User: An aspartate at the end of an acidic loop stands out in this site on bacterial ribose-5-phosphate isomerase B. How do substitutions in a nanobody against it fare?

The target sequence is MKIAIGNDHAGTDYKLAIVGLLKSMSIEITNYGTDTIDSVDYADFVHPVATDVHNDDVDFGIIICGSGNGASMTANKHQKVRCALCWTKEIVQLSREHNDANILSIPARFVSLPQALEMVKTFLDTPFEGGRHERRIEKIPCS

The starting nanobody is DVQLVESGGGLVQPGGSLRLSCAASESITRFVIMAWYRQGPGEQRELVAVIRRSGRIRYADSVKGRFTISRDNAKNMVYLLMSNLRPEDTAVYYCNRGPLPPWGQGTQVTVSS

This is the structural model for those sequences.
Amino acid sequence: MKIAIGNDHAGTDYKLAIVGLLKSMSIEITNYGTDTIDSVDYADFVHPVATDVHNDDVDFGIIICGSGNGASMTANKHQKVRCALCWTKEIVQLSREHNDANILSIPARFVSLPQALEMVKTFLDTPFEGGRHERRIEKIPCS
Amino acid sequence: DVQLVESGGGLVQPGGSLRLSCAASESITRFVIMAWYRQGPGEQRELVAVIRRSGRIRYADSVKGRFTISRDNAKNMVYLLMSNLRPEDTAVYYCNRGPLPPWGQGTQVTVSS
């Protein structure tokens, strides 16, 4: 399994912990940063993740920012991306089961680090339900 | 819950071939990937081959050119054709939808002269 990960300065500590978790599962990681707490523009670190997911170069993407809204909007500009902003395990499960989400957006200021780690595990473990949901998600991209 | 059952392992001489099978209890198109992993004696479990839902395939460098992953979506089957087997390929082979539990019992492949 191969995962692209990116964050702004609000997500650096969360991203580092998530990278540790993924490495413990022998998952190959492309880390686009940022790796410091210096203020950055979220789009510069989200677009590379979304590009990799769009091009089918990675299996999933993970993006971590403060509220997650700007990061999620940025990721969802890419036609093959289905980015889900999630703040509970249950929303993560549904984003996979119903929406075939391929990028998890984590709002670091609104979830604890243990919750974020549980959400990552849930995201990776939860299959797409298929069926009627397949037809619906095919309508998400603009022509 | 999806159940994955591995089969087709056995004892084989170096340079031999085996085909492993993985039977899934549900549609395998529900998963972003299907993969083969292996674990040798005293070793960590390692990725061998991946097939994505899109059909894109990746191999570990150690097996590239010798192993072939394939699938039959209609039968919910994943296969690993192993050719030119070496003693270092001796392991329990696992099929899974990712690197996370649960793991099946696996199928033992032993390559011995």
């Amino acid at each position: 399994m191969k995962i692209a990960i990116g964050n702004d300065h609000a997500g650096t500590d969360y991203k580092l912990a998530i990278v540790g978790l993924l490495k413990s599962m022998s998952i190959e990681i492309t880390n686009y940063g940022t790796d410091t707490i210096d203020s950055v523009d979220y789009a510069d670190f989200v677009h590379p993740v979304a590009t990799d997911v769009h091009n089918d170069d990675v299996d999933f993407g993970i993006i971590i920012c403060g509220s997650g809204n700007g990061a999620s909007m940025t990721a969802n500009k890419h036609q093959k991306v289905r980015c889900a902003l999630c703040w509970t395990k249950e929303i993560v499960q549904l984003s996979r089961e119903h929406n075939d989400a391929n990028i998890l957006s984590i709002p670091a200021r609104f979830v604890s680090l243990p919750q974020a780690l549980e959400m990552v595990k849930t995201f990776l473990d939860t299959p797409f339900e298929g069926g009627r949901h397949e037809r619906r998600i095919e309508k998400i991209p603009c022509s | 819950d999806v159940q994955l059952v591995e089969s087709g392992g056995g004892l084989v001489q170096p340079g031999g071939s085996l085909r492993l099978s993985c039977a899934a209890s549900e549609s395998i198109t529900r998963f972003v990937i299907m993969a083969w992993y292996r674990q040798g004696p005293g070793e960590q479990r390692e990725l061998v081959a991946v097939i994505r839902r899109s059909g894109r395939i990746r191999y570990a460098d150690s097996v590239k050119g010798r192993f072939t992953i394939s699938r039959d979506n209609a039968k919910n089957m994943v296969y690993l054709l192993m050719s030119n087997l070496r003693p270092e390929d001796t392991a329990v082979y696992y099929c899974n939808r990712g690197p996370l539990p649960p793991w099946g019992q696996g199928t033992q492949v032993t390559v011995s002269s």

Advisor: Every structure and every effect on binding here comes from computation, not experiment. Numbering is sequential along each chain, without antibody conventions. That aspartate is the target's Asp59. Each round is compared with the reference, the best design so far.

User: What happens with p.Val32Arg and p.Ile33Met in the nanobody's CDR1?

Advisor: Val32 rests against the target's Asp59 and Phe60, and Ile33 against its Met1. The pair is strongly disfavored by the calculation. No reliable pose emerges. Arginine may be too large for valine's space, though either substitution could be responsible.

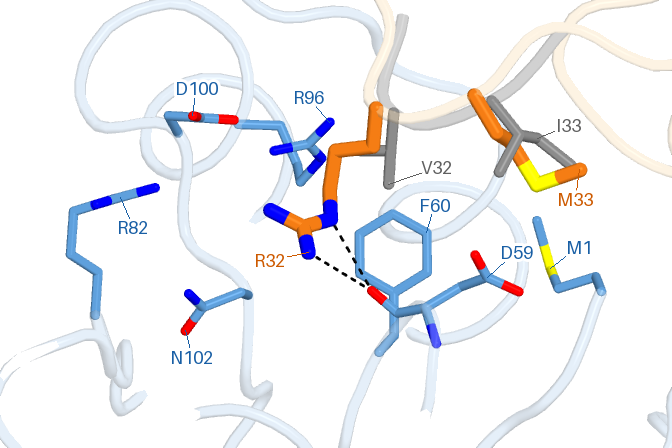
Close-up of p.Val32Arg and p.Ile33Met near target Met1, Asp59 and Phe60, with old side chains gray, new ones orange and target residues blue. These views use one predicted model apiece and draw its polar contacts as dashes; the discussion ignores those that don't recur across predictions.

User: And p.Val32Glu alone?

Advisor: This replaces the same valine beside target Asp59 and Phe60. The calculation strongly disfavors it and cannot place the nanobody with confidence. Both charges have now fared badly here, suggesting a need for something compact and nonpolar.

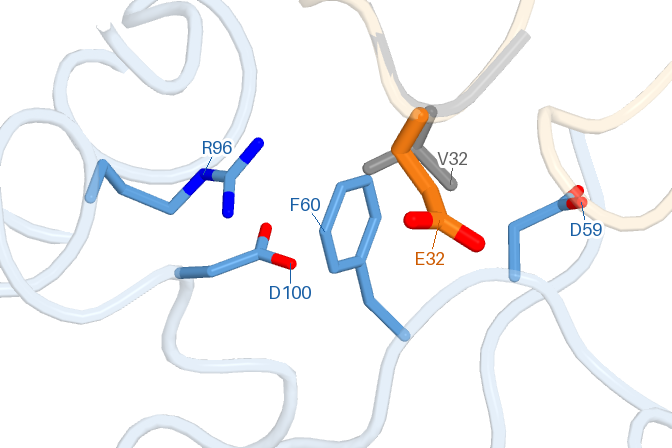
Close-up of p.Val32Glu with target Asp59, Phe60, Arg96 and Asp100.

User: What about p.Arg30Thr with p.Arg56Lys?

Advisor: Arg30 in CDR1 lies against target Pro127 and hydrogen-bonds to the Phe128 backbone. Arg56 in CDR2 bonds to the target's Asp56 backbone and forms a salt bridge with Asp57. Together the substitutions are heavily disfavored, leaving the pose uncertain. Shorter side chains may miss those partners, but the two effects cannot be separated.

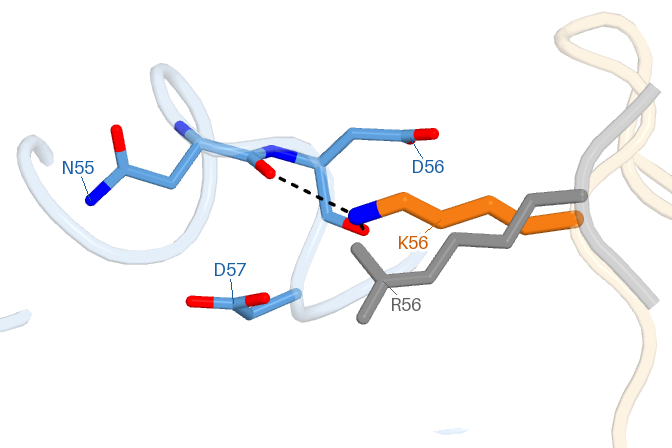
Close-up of p.Arg56Lys with target Asn55, Asp56 and Asp57.

User: How does p.Arg58Trp do?

Advisor: Arg58 in CDR2 only grazes the target's Met1 and Lys2. The calculation is essentially indifferent, so the reference stays. Tryptophan finds no lasting contact, and in this design there is probably little to lose.

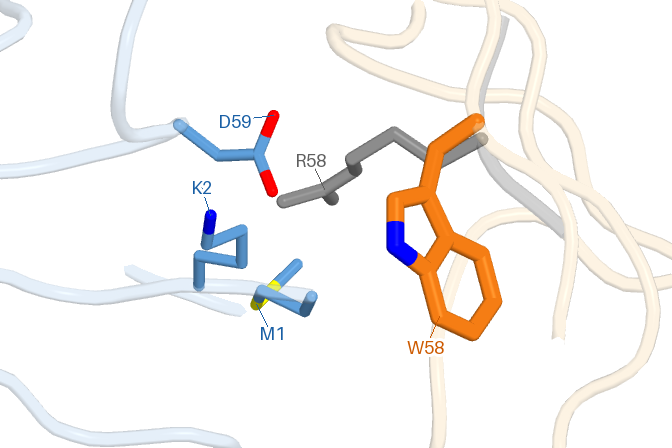
Close-up of p.Arg58Trp with target Met1, Lys2 and Asp59.

User: What of p.Arg30Gln and p.Gly98Pro?

Advisor: Arg30 holds target Pro127 and Phe128, while Gly98 in CDR3 just brushes Met1. This combination is sharply disfavored by the calculation. With no dependable pose, the cause is open: glutamine may not replace arginine's interactions, or proline may forbid a backbone shape that glycine allows.

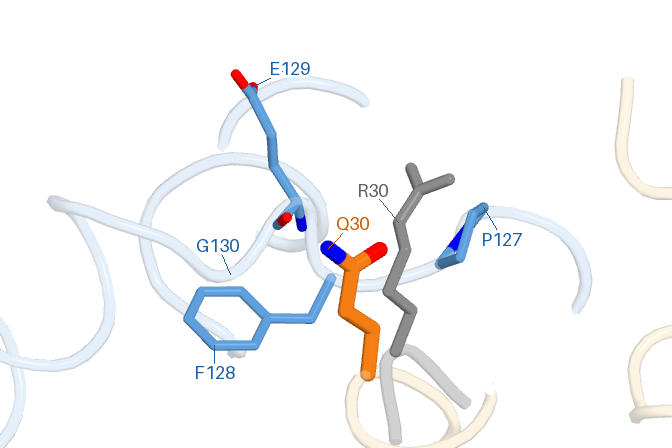
Close-up of p.Arg30Gln, laid onto the earlier design's pose, with target Pro127, Phe128, Glu129 and Gly130.

User: And p.Arg52Lys with p.Arg53Met, in CDR2?

Advisor: Arg52 forms salt bridges with target Asp56 and Asp59 and bonds to the Val58 backbone. Arg53 pairs with target Asp100, though it sits near the like-charged Arg82. The calculation strongly disfavors the variant, and no convincing complex forms. Lysine keeps its charge whereas methionine has none, so losing the Asp100 pairing is a plausible, unisolated cause.

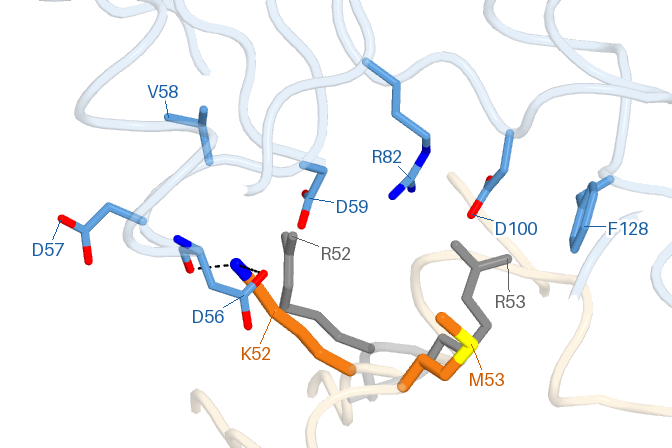
Close-up of p.Arg52Lys and p.Arg53Met with target Asp56, Asp59, Arg82 and Asp100.

User: What does p.Pro101Ile do?

Advisor: Pro101 in CDR3 makes only glancing contact with target Asp125. The substitution is neither favored nor disfavored. Isoleucine is just as peripheral, and the nanobody's Arg97 stops packing against Asp125, apparently at little cost.

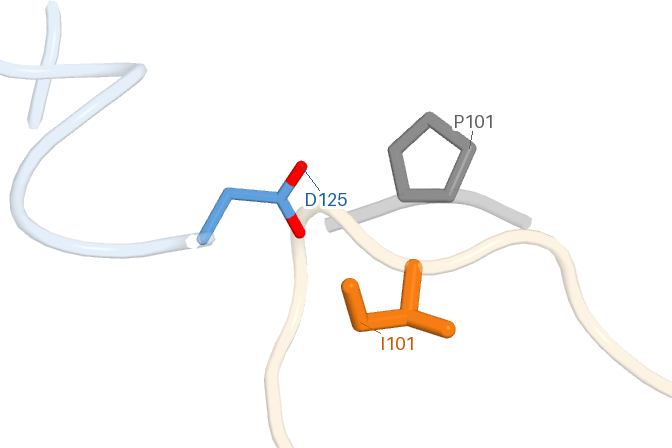
Close-up of p.Pro101Ile with target Asp125.

User: How about p.Phe31Tyr with p.Ile33Leu?

Advisor: In CDR1, Phe31 sits on target Pro127 and Ile33 on Met1. The calculation favors the pair, and both carry forward into a new reference. Tyrosine keeps the ring against Pro127, while leucine touches Asp59 as well as Met1. The nanobody's Arg58 also comes near the like-charged target Lys2. Leucine's different branching may fit better, but neither substitution is tested alone.

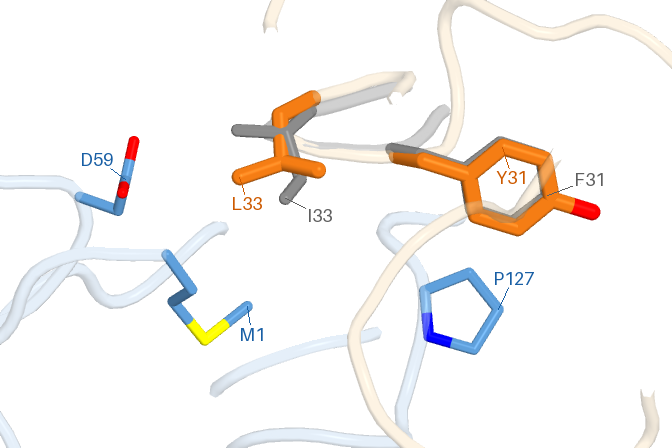
Close-up of p.Ile33Leu and p.Phe31Tyr with target Met1, Asp59 and Pro127.

User: What follows from p.Arg97Gly and p.Pro99Gly in CDR3?

Advisor: Arg97 engages target Asp125 through a salt bridge and a backbone hydrogen bond, and Pro99 nestles against Met1, Met25 and Ile27. Replacing both is heavily disfavored. The pose becomes unreliable, probably because glycines remove charge and hydrophobic surface while loosening the loop.

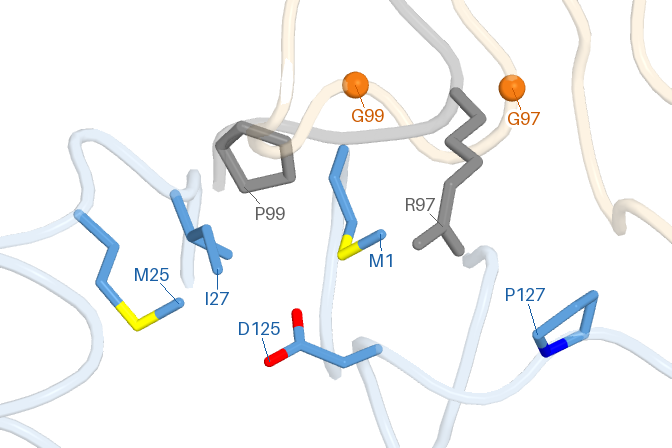
Close-up of p.Pro99Gly and p.Arg97Gly with target Met1, Met25, Ile27, Asp125 and Pro127.

User: And p.Pro101Ala?

Advisor: The proline still only skims target Asp125. Alanine is favored by the calculation and joins the reference. It hardly touches the target either, but neighboring Leu100 gains contact with target Lys121, while Leu33 loses Asp59. Since isoleucine made no difference, a small side chain may let the loop settle, although the contacts do not establish this.

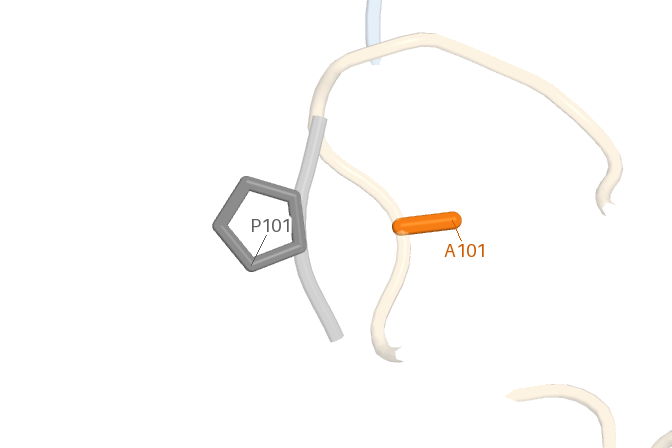
Close-up of p.Pro101Ala, with no target residue near enough to be drawn.

User: What about p.Arg30Asp?

Advisor: Arg30 lies along target Pro127 and Phe128, hydrogen-bonded to the latter's backbone. The calculation disfavors aspartate. It still touches Phe128, but loses the hydrogen bonds and Pro127, and sits near the target's negative Glu134. Elsewhere, Arg97 gains target Pro127 and Pro99 loses Met1. The missing bonds probably matter, with repulsion adding to the cost.

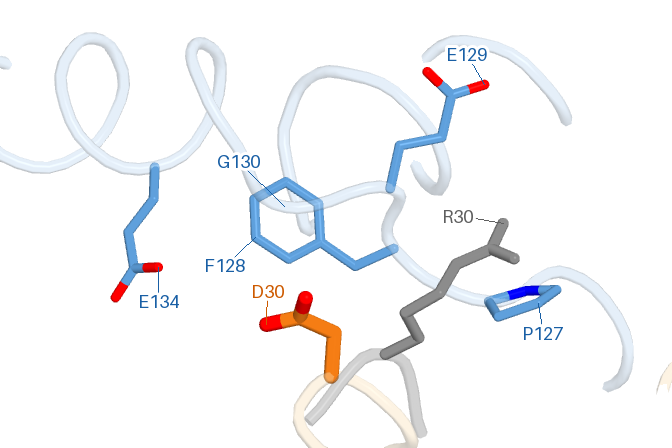
Close-up of p.Arg30Asp with target Pro127, Phe128, Glu129 and Glu134.

User: How do p.Arg52His and p.Arg97Tyr fare?

Advisor: Arg52 pairs with target Asp56 and Asp59, and Arg97 with Asp125. The variant is strongly disfavored by the calculation, with no trustworthy pose. Tyrosine is neutral and histidine mostly so, which likely removes charge pairing in both places, though their shares are unknown.

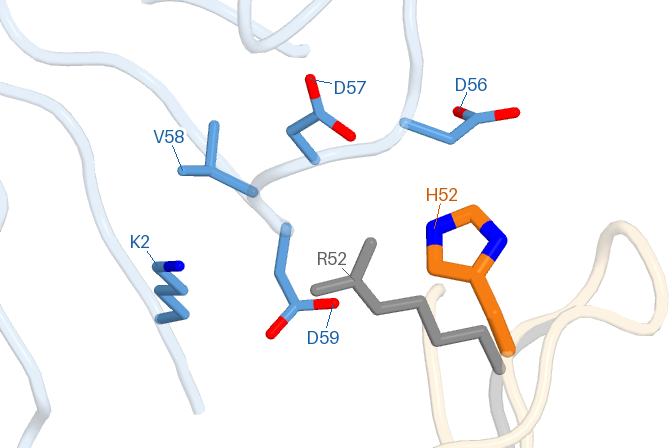
Close-up of p.Arg52His with target Asp56, Asp57, Val58 and Asp59.

User: And p.Leu100Val?

Advisor: Leu100 in CDR3 leans on target Met25, Lys121 and Asp125. Valine is disfavored here. It keeps Met25 and Asp125 but trades Lys121 for Leu124, and the nanobody's Leu33 loses Met1. The shorter side chain may fill the space between these helices less well.

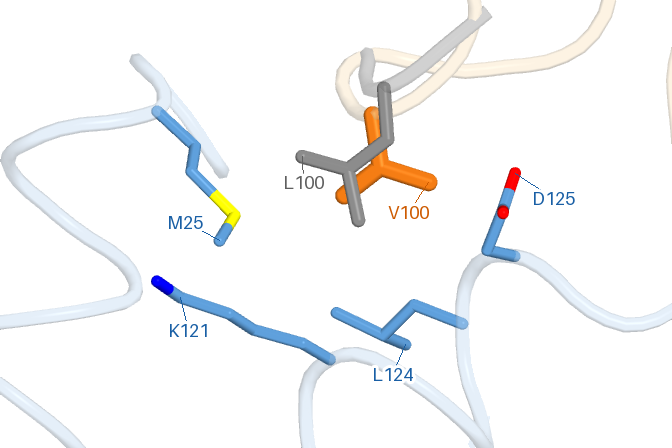
Close-up of p.Leu100Val with target Met25, Lys121, Leu124 and Asp125.

User: What happens with p.Arg52Lys and p.Ile57Thr?

Advisor: Arg52 contacts target Asp56, Val58 and Asp59, while Ile57, also in CDR2, has no consistent partner. The calculation favors this pair, making it the reference. Lysine keeps the salt bridges and bonds to the backbones of Asp56 and Val58; threonine makes no stable contact. The nanobody's Arg58 switches its salt bridge from target Glu28 to Asp59, and Leu33 regains Asp59. A slimmer cation may leave room for these neighbors, though threonine could contribute indirectly. Lysine's acceptance here also points toward p.Arg53Met as the earlier problem, albeit in a different background.

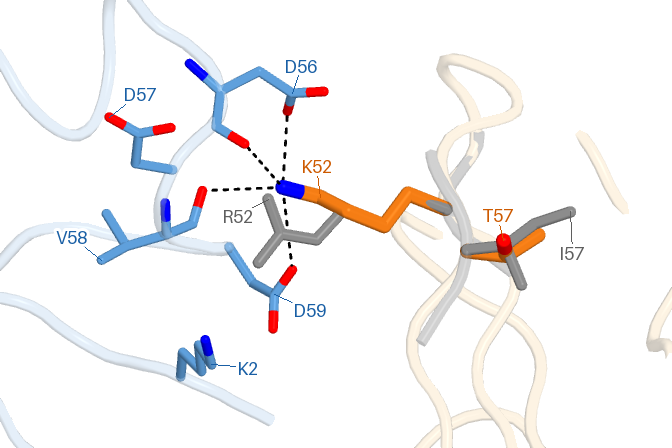
Close-up of p.Arg52Lys and p.Ile57Thr with target Lys2, Asp56, Val58 and Asp59.

User: And p.Arg30Val with p.Arg58Glu?

Advisor: Arg30 holds target Pro127 and Phe128, and Arg58 now lies against Lys2 and pairs with Asp59. These substitutions are disfavored by the calculation. Valine touches Phe128 without the hydrogen bonds. Glutamate pairs with Lys2 instead of Asp59, and the nanobody's Lys52 loses its bond to target Val58. Either substitution could be costly, but every variant lacking Arg30 has fallen behind.

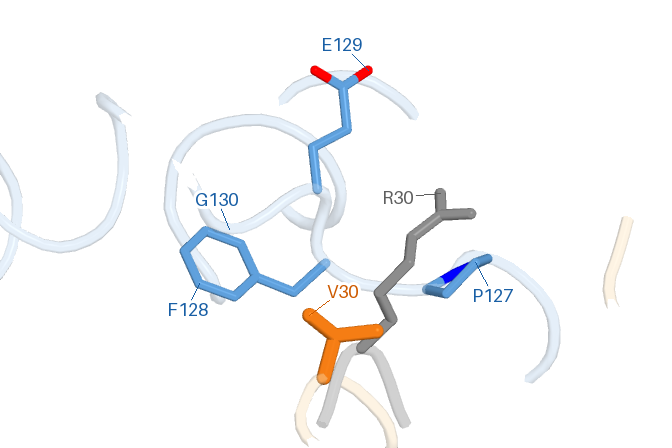
Close-up of p.Arg30Val with target Pro127, Phe128, Glu129 and Gly130.

User: Which design is best overall, and what does this target want?

Advisor: The best design carries p.Phe31Tyr, p.Ile33Leu, p.Arg52Lys, p.Ile57Thr and p.Pro101Ala. The calculation strongly favors it over the start and models its interface confidently.

Its sequence is DVQLVESGGGLVQPGGSLRLSCAASESITRYVLMAWYRQGPGEQRELVAVIKRSGRTRYADSVKGRFTISRDNAKNMVYLLMSNLRPEDTAVYYCNRGPLAPWGQGTQVTVSS

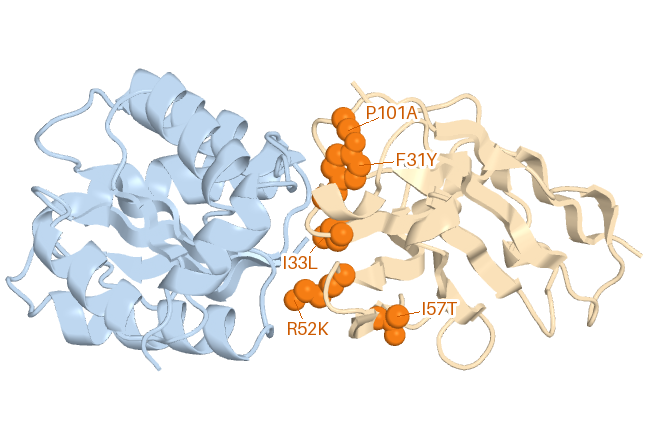
The whole final complex, with the target pale blue, the nanobody pale orange and side chains that differ from the start as orange spheres.

The predictions favor positive side chains facing the target's aspartates: the nanobody's Lys52 at Asp56 and Asp59, Arg53 at Asp100, Arg56 at Asp57, and Arg97 at Asp125. Arg58 also reaches Asp59, though it was replaceable in the starting design. Arg30 is preferred along the target's Phe128 backbone, with an aromatic ring at position 31 against Pro127.

Nonpolar contacts complete the predicted interface: compact Val32 on target Phe60, Leu33 on Met1, Pro99 on Met1, Met25 and Ile27, and Leu100 on Met25 and Lys121. Alanine is favored at position 101.

The predictions argue against charge at position 32, shortening Arg30 or Leu100, putting glycines at 97 and 99, and neutralizing the cations that face aspartates. The last two warnings rest on paired substitutions, so each position's share remains uncertain.